Mutating a nanobody against the transcriptional activator RclR

The target is RclR, an RCS-specific HTH-type transcriptional activator from Eubacteriales, and the binder is a nanobody (VHH).

Target sequence, possibly one domain of the protein: MLLAETETIRSQNIETNGVDIERVKTMMQYIHEHYMERLTLGSIANAANISNRECARCFQRCIGISPVNYLNDYRVRMAAQMLLQTSDSVLTISENCGFSSSSYFARVFHDAMNCTPKEYRRDH

Starting design: QLQLVESGGGLVQAGGSMRLSCAASRNIILYGIGWHRQAPGKQRELVAKIGSDSTTYADSVKGRFTISRDNTKNTVYLQMNSLKVEDTAVYYCAATPQGSLLDYWGQGTQVTVSS

Backbone model:
């Protein structure tokens, strides 16, 4: 009878390494400070001195969403606050949150909130 | 994708204690994690939330409930002491990436406090 130790060398399952966490923290902070501006994957990645590819991989490993989806989600959060805290038009809020078109903003907002920006303001 | 599994709920007498656990399917260091509850006929409300540098509690539970996290086990806990009948609810664990509106939710665990 052999118990070859099956050396179940299941390499320890993945711990997100500390370098990845610090890179994503840095890139999140950059997004929080610059979301209203024209951002690219390249500008986000440059905040952590890494490539676009590594930026996307770090975000996927650490929080399971893409950098672009994270940016859009943050922008919707800020827009939702502005909708309730100001009387600015939906168009103005879209621009102030960094969206390049109001139709794209409306789609991203609806996907995140399950309602339109106008409905959100009315119902809150 | 992040999956959350609550455990530890059940029946407890008023004045008693209970600890809820929320196990996450991945590392939660970059998440804010919270417990919410929904009593019959009421809206879901935040009970407690733990981020990287802060904790927040609903006024109704301050001094009685404590949220904590163990990042090495990807688990968040809610210690509930001095339980009252009005704490009866389904308790949900929720996780949100820092600065995001995207919430991940568990399926909930029932807590019932009997007098």
């Amino acid at each position: 009878m052999l118990l070859a130790e099956t050396e179940t060398i299941r390499s320890q399952n993945i711990e997100t390494n500390g370098v990845d966490i610090e890179r994503v923290k840095t890139m999140m902070q950059y997004i929080h400070e610059h979301y209203m501006e024209r951002l690219t994957l390249g500008s986000i990645a440059n905040a952590a001195n890494i490539s676009n590819r590594e930026c996307a991989r770090c975000f996927q490993r650490c929080i399971g969403i893409s950098p672009v989806n994270y940016l859009n989600d943050y922008r919707v959060r800020m827009a939702a606050q502005m909708l309730l805290q100001t009387s600015d038009s939906v168009l103005t809020i879209s621009e102030n949150c960094g969206f390049s078109s109001s139709s794209y903003f409306a789609r991203v907002f609806h996907d995140a909130m399950n309602c339109t920006p106008k409905e959100y303001r009315r119902d809150h | 994708q992040l999956q959350l599994v609550e455990s530890g709920g059940g029946l407890v007498q008023a004045g008693g204690s209970m600890r809820l656990s929320c196990a996450a399917s991945r590392n939660i260091i970059l998440y804010g994690i919270g417990w919410h509850r929904q009593a019959p006929g009421k809206q879901r409300e935040l009970v407690a939330k733990i981020g990287s540098d802060s904790t927040t509690y609903a006024d109704s539970v301050k001094g009685r409930f404590t949220i904590s996290r163990d990042n090495t086990k990807n688990t968040v806990y809610l210690q509930m002491n001095s339980l009252k009948v009005e704490d009866t609810a389904v308790y949900y664990c929720a996780a949100t990436p820092q600065g995001s509106l995207l919430d991940y939710w568990g399926q909930g665990t029932q807590v019932t406090v009997s007098s």

All structures and binding outcomes here are computational estimates, and none has been measured. Residues are numbered sequentially along each chain, not by an antibody scheme.

The starting design sits on a mostly helical surface, using two loops. In CDR1, I29, L30 and Y31 cover a largely hydrophobic patch around target I21 and I63, while R26 hydrogen-bonds to the backbone of target Q60. In CDR3, residues 98 to 101 hydrogen-bond to target Y70, D73 and R77. Binder L101 also rests against target V76 and R77, and binder L102 against target I65.

1. The mutation is L to W at position 30 in CDR1, where leucine nestles among target I21, V24, K25, M28 and I63. The complex is predicted to be much looser than with the starting design, which remains the running best. No reliable pose emerges, possibly because tryptophan is too bulky for the space leucine fills.

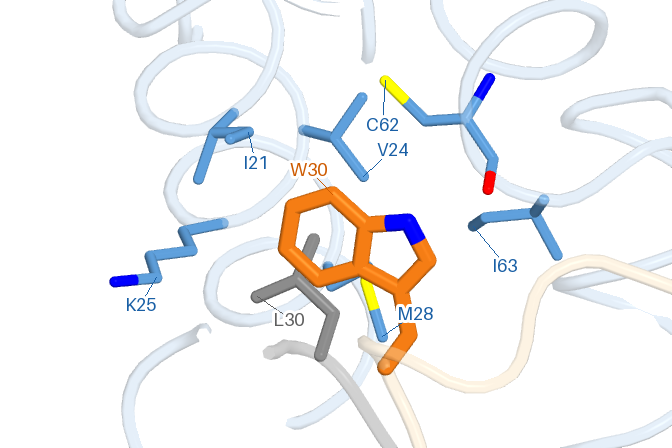
L to W at position 30, with the old side chain gray, the new one orange, and target residues including I21, V24, M28 and I63 blue. Only one of the repeated predictions is pictured each time, with dashes for its possible hydrogen bonds; the discussion ignores those that don't recur across predictions.

2. Binder L101 in CDR3 lies against target V76 and R77, and its backbone hydrogen-bonds to target D73. For L to R at position 101, the computed outcome is negative for binding, and the running best stands. The binder's placement becomes uncertain. Arginine would bring a positive charge next to target R77, a plausible source of repulsion.

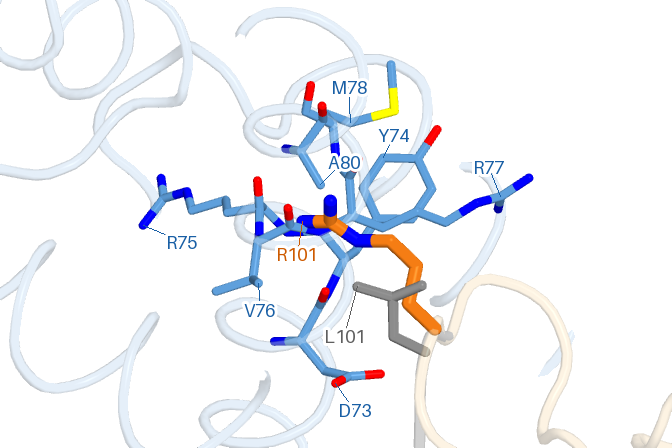
L to R at position 101, laid onto the earlier design's pose beside target D73, V76 and R77.

3. This design changes Y to F at position 31, where tyrosine touches target I63 and hydrogen-bonds to its backbone. The predicted outcome is an improvement, making this the running best. F31 keeps the packing without the hydrogen bond. Binder P97 now meets target I63, while L30 loses target M28 and L102 loses target I65. A nonpolar ring may suit this spot because burying a hydroxyl can cost more than its hydrogen bond repays.

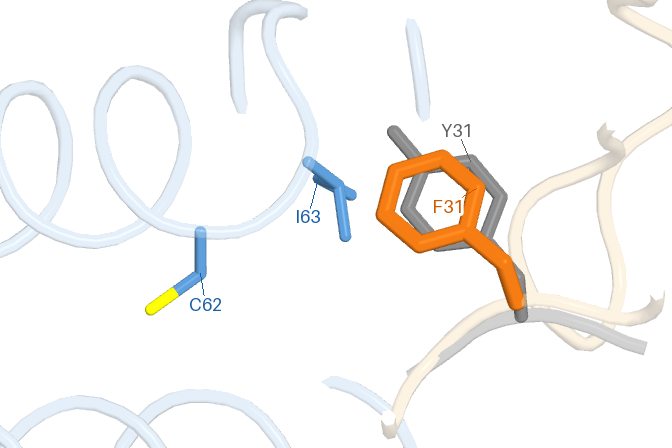
Y to F at position 31, with target C62 and I63.

4. Four mutations come together: I to L at position 29, S to Y at 100, L to I at 101 and Y to F at 104. In the running best, I29 contacts target I21, S100 target Y70 and D73, L101 target V76 and R77, and Y104 the backbone of target I63. The complex is expected to be far looser, so none is kept. Without a dependable pose or separate tests, the loss cannot be assigned to any one mutation.

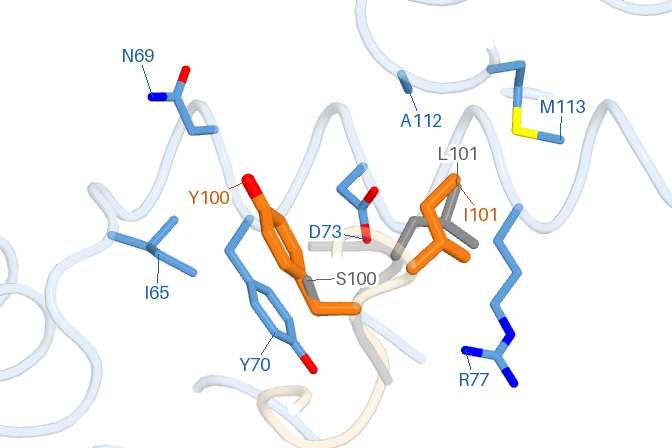
S to Y at position 100 and L to I at 101, near target I65, Y70, D73 and R77.

5. Next is F to H at position 31, replacing the ring that leans on target I63. The computed effect on binding is negative, and F31 stays. The model cannot place this design with confidence. Histidine and tyrosine both trail phenylalanine, suggesting that polar groups are less welcome here.

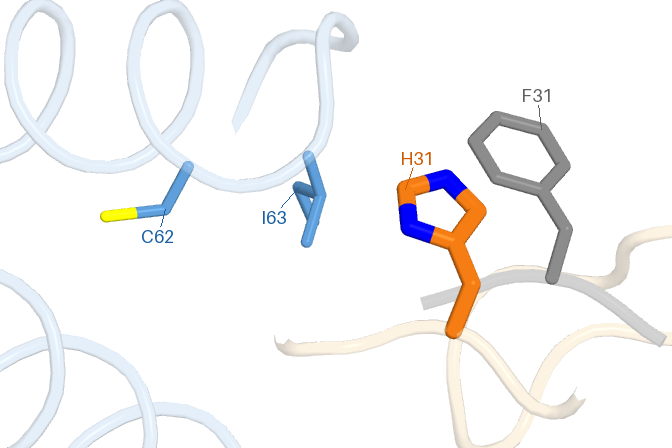
F to H at position 31, with target C62 and I63.

6. The mutation is Q to F at position 98, whose backbone hydrogen-bonds to target Y70. The predicted outcome is a large improvement, and the design becomes the running best. That bond persists, while binder F31 gains contact with target C62, L102 regains target I65, and Y104 hydrogen-bonds to the backbone of target G64. The new ring has no steady target contact itself, so it may act by shaping CDR3.

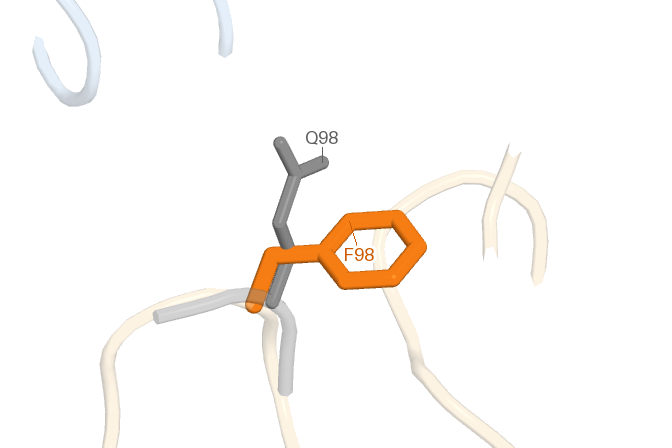
Q to F at position 98, with no target residue close enough to be drawn.

7. Binder S100 sits against target Y70 and hydrogen-bonds to target D73. With S to N at position 100, the modelled complex is much looser, so serine is retained. N100 still touches Y70 but loses the bond to D73. Binder L101 also loses its hold on D73, and F31 its contact with target C62. The longer amide probably cannot reproduce the geometry of serine's hydroxyl.

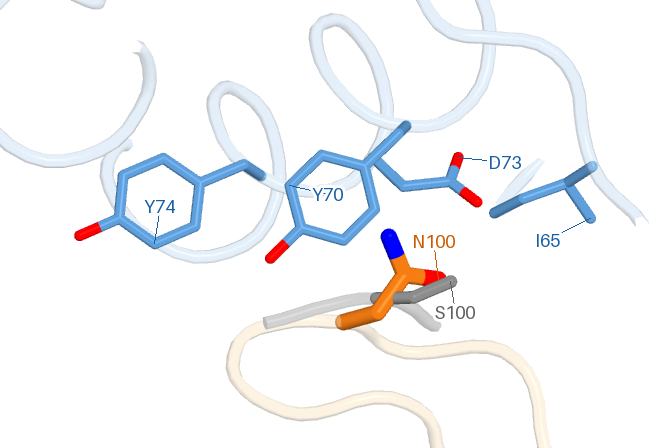
S to N at position 100, among target I65, Y70, D73 and Y74.

8. This design carries P to M at position 97, where proline contacts target I63. Computed against the running best, it is strongly negative for binding and is dropped. There is no trustworthy pose to inspect, but proline's rigid ring may hold CDR3 in a shape that flexible methionine cannot maintain.

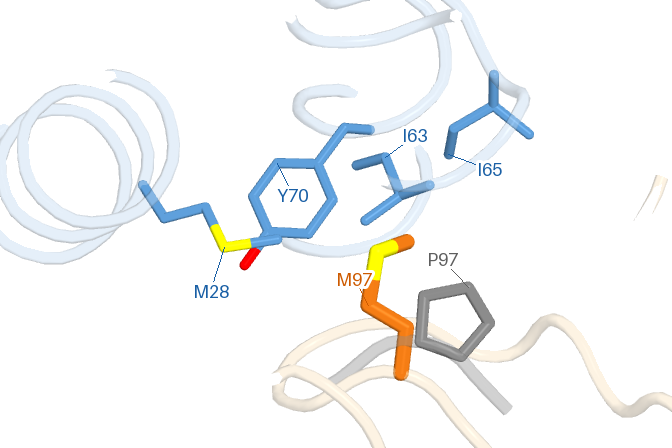
P to M at position 97, with target M28, I63, I65 and Y70.

9. The mutations are F to M at position 31, F to M at 98, G to H at 99 and Y to V at 104. Beforehand, F31 touches target C62 and I63, F98 bonds to target Y70, and Y104 bonds to the backbone of target I63 and G64. G99 grazes target H32, Y70, D73, Y74 and R77. The predicted outcome is a steep decline, and the running best is unchanged. No clear pose forms. Lost aromatic rings and crowding at position 99 could each contribute.

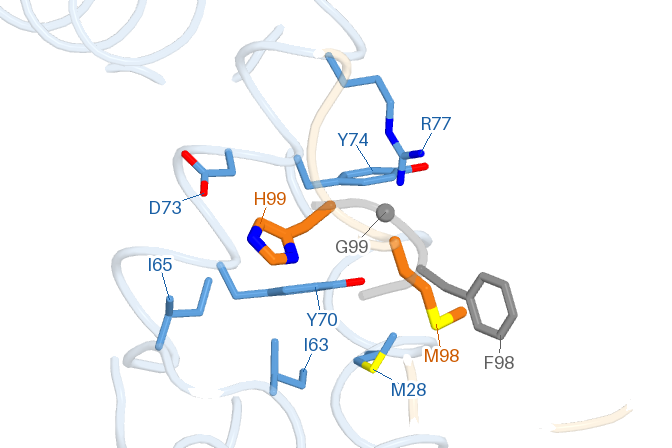
G to H at position 99 and F to M at 98, near target M28, Y70, D73, Y74 and R77.

10. Binder L102 rests on target I65. With L to H at position 102, the complex is predicted to be tighter, and this becomes the running best. H102 keeps the I65 contact and adds a backbone hydrogen bond to target D73. Since that bond uses the main chain, histidine probably helps by adjusting how the loop lies.

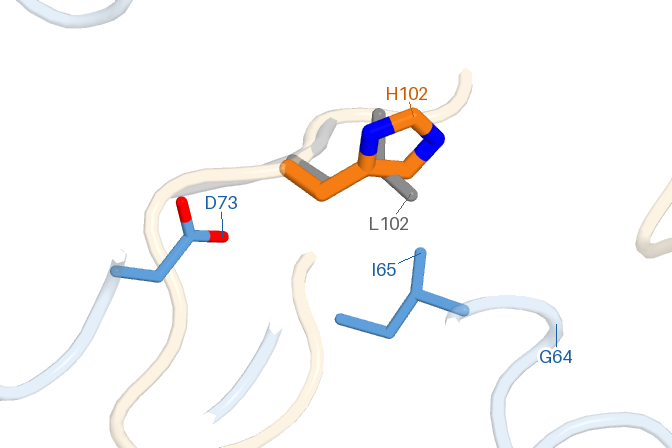
L to H at position 102, with target G64, I65 and D73.

11. This design combines F to Y at position 31, I to V at 33, G to L at 99 and S to T at 100. F31 contacts target C62 and I63, I33 has no steady partner, G99 skims the target around Y74, and S100 engages target Y70 and D73. The computed outcome is strongly negative, and all four are discarded. The pose is unresolved. Restoring tyrosine reverses an earlier gain, and added bulk at 99 and 100 may compound that.

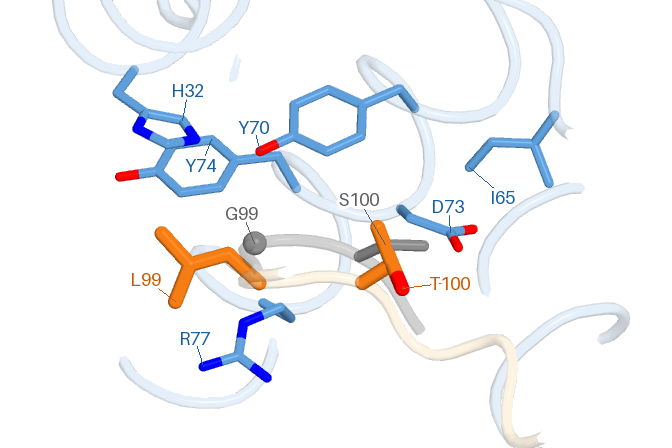
S to T at position 100 and G to L at 99, near target H32, Y70, D73, Y74 and R77.

12. The binder receives R to E at position 26, G to I at 99, H to Y at 102 and Y to I at 104. By now R26 only brushes target R61, and G99 lies lightly against the helical surface. H102 engages target I65 and D73, and Y104 the backbone of target I63 and G64. Predicted binding declines sharply, leaving the running best in place. With no reliable pose, crowding at 99 and loss of the Y104 hydroxyl are only candidate causes.

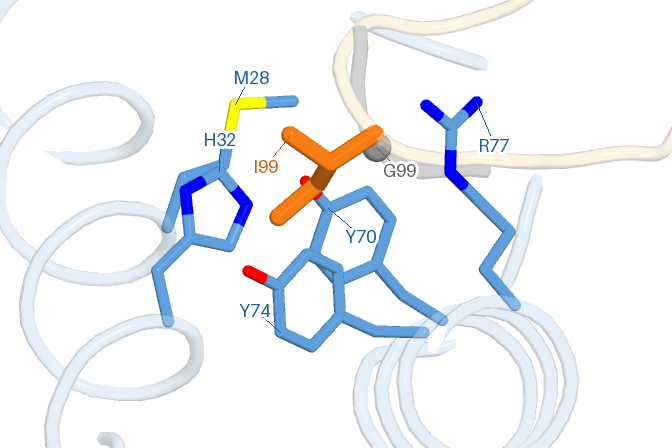
G to I at position 99, laid onto the earlier design's pose beside target M28, H32, Y70, Y74 and R77.

13. The mutation is H to I at position 102, where histidine touches target I65 and bonds through its backbone to target D73. The complex is expected to be looser, so H102 stays. Isoleucine keeps the I65 contact, but the bond disappears, the pose shifts and binder F31 leaves target C62. Leucine also lacks this bond, suggesting that these aliphatic side chains position the backbone less well.

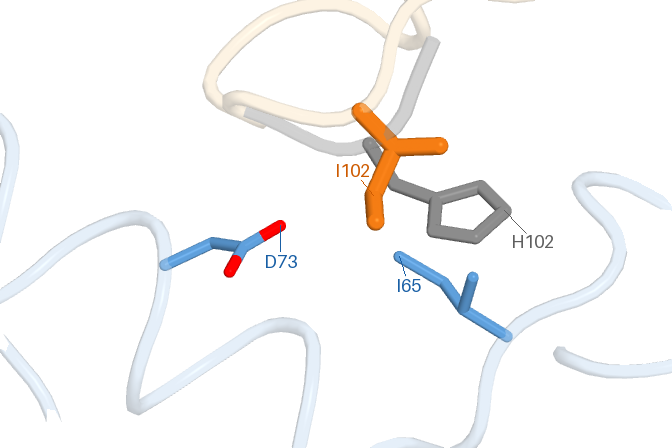
H to I at position 102, with target I65 and D73.

14. Binder L101 lies against target D73, V76 and R77, with a backbone hydrogen bond to D73. For L to P at position 101, the computed outcome is strongly negative, and leucine is kept. Proline touches target D73, R77 and M113 but loses V76 and the bond. Binder F31, S100 and H102 also lose packing against target C62, Y70 and I65, respectively. Proline has no backbone NH to donate, which likely unsettles the loop.

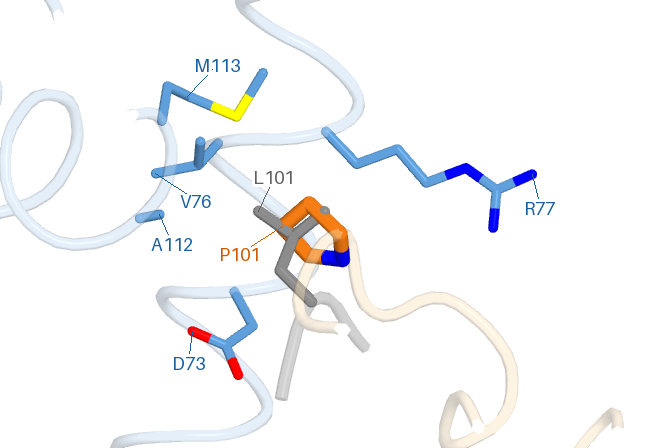
L to P at position 101, among target D73, V76, R77, A112 and M113.

15. This design alters CDR3 with P to S at position 97, G to P at 99, H to V at 102 and D to S at 103. P97 contacts target I63, G99 grazes the target near Y74, H102 engages target I65 and D73, and D103 has no stable contact. The prediction is a large decline, and none is carried forward. No convincing pose is found. Removing one proline and adding another may distort the loop, though the effects cannot be separated.

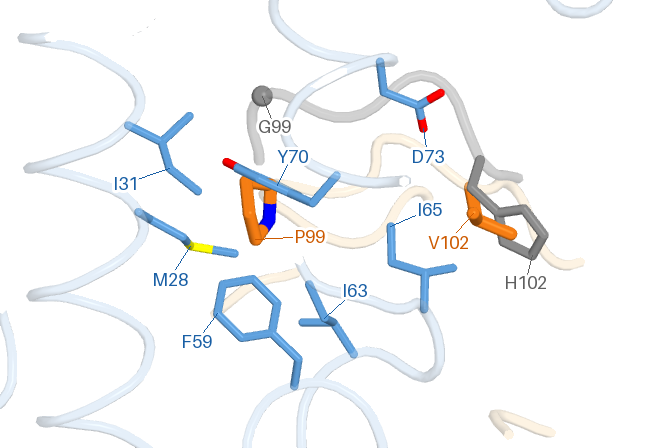
G to P at position 99 and H to V at 102, laid onto the earlier design's pose near target M28, I63, I65, Y70 and D73.

16. The mutations are R to S at position 26, I to V at 29 and I to L at 33 in CDR1, with S to T at 54 in CDR2. R26 brushes target R61, I29 rests on target I21, and the other two have no steady contact. The complex is predicted to be tighter, making this the running best. The pose shifts, V29 only grazes I21, and S26, L33 and T54 make no lasting contact. These contacts do not explain the gain, and no single mutation can take the credit.

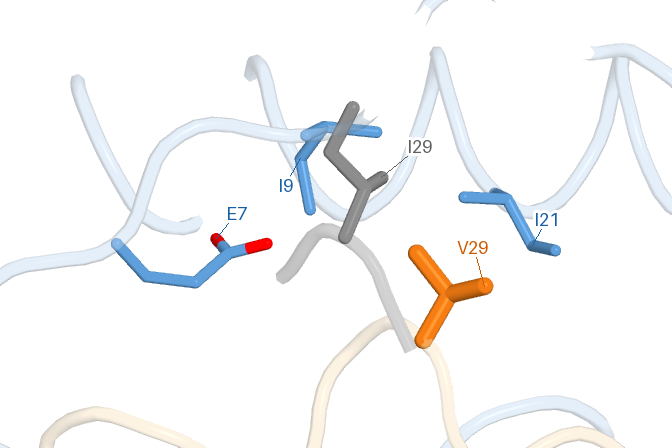
I to V at position 29, with target E7, I9 and I21.

Design 16 is the overall best, with a confidently modelled interface and predicted binding far better than at the start. It carries S26, V29, F31, L33, T54, F98 and H102.

Final design: QLQLVESGGGLVQAGGSMRLSCAASSNIVLFGLGWHRQAPGKQRELVAKIGSDTTTYADSVKGRFTISRDNTKNTVYLQMNSLKVEDTAVYYCAATPFGSLHDYWGQGTQVTVSS

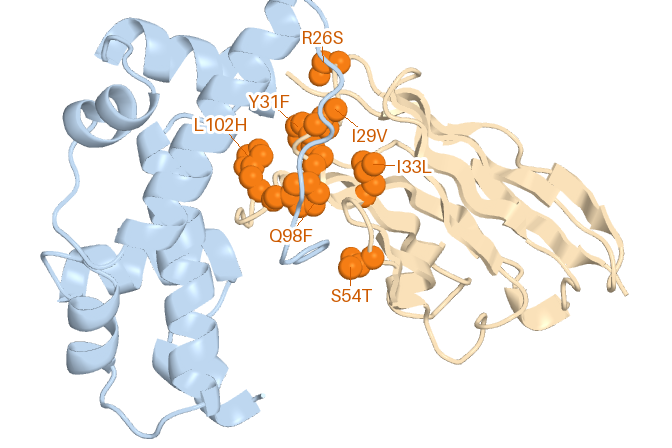
The whole final complex, with the target pale blue, the binder pale orange and the side chains that differ from the start as orange spheres.

On the target's hydrophobic patch of I21, V24, M28 and I63, the predictions favor nonpolar side chains of fitting size. Leucine at binder position 30 spans the patch, while phenylalanine at 31 and proline at 97 meet I63. Binder N27 touches target I21, and Y104 hydrogen-bonds to the backbone of target I63, though neither is tested alone.

Around target Y70 and D73, the predictions favor a CDR3 that hydrogen-bonds to D73 through a small serine at 100 and the backbones of 101 and 102. Leucine suits 101, against target V76 and R77, and histidine suits 102, against target I65. Phenylalanine is favored at 98, apparently for an indirect effect on the loop.

They disfavor tryptophan at binder position 30, polar rings at 31, methionine at 97, asparagine at 100, arginine or proline at 101, and isoleucine at 102. Keeping G99 and Y104 is prudent, since every design replacing either is predicted to bind far worse, although always with other mutations present.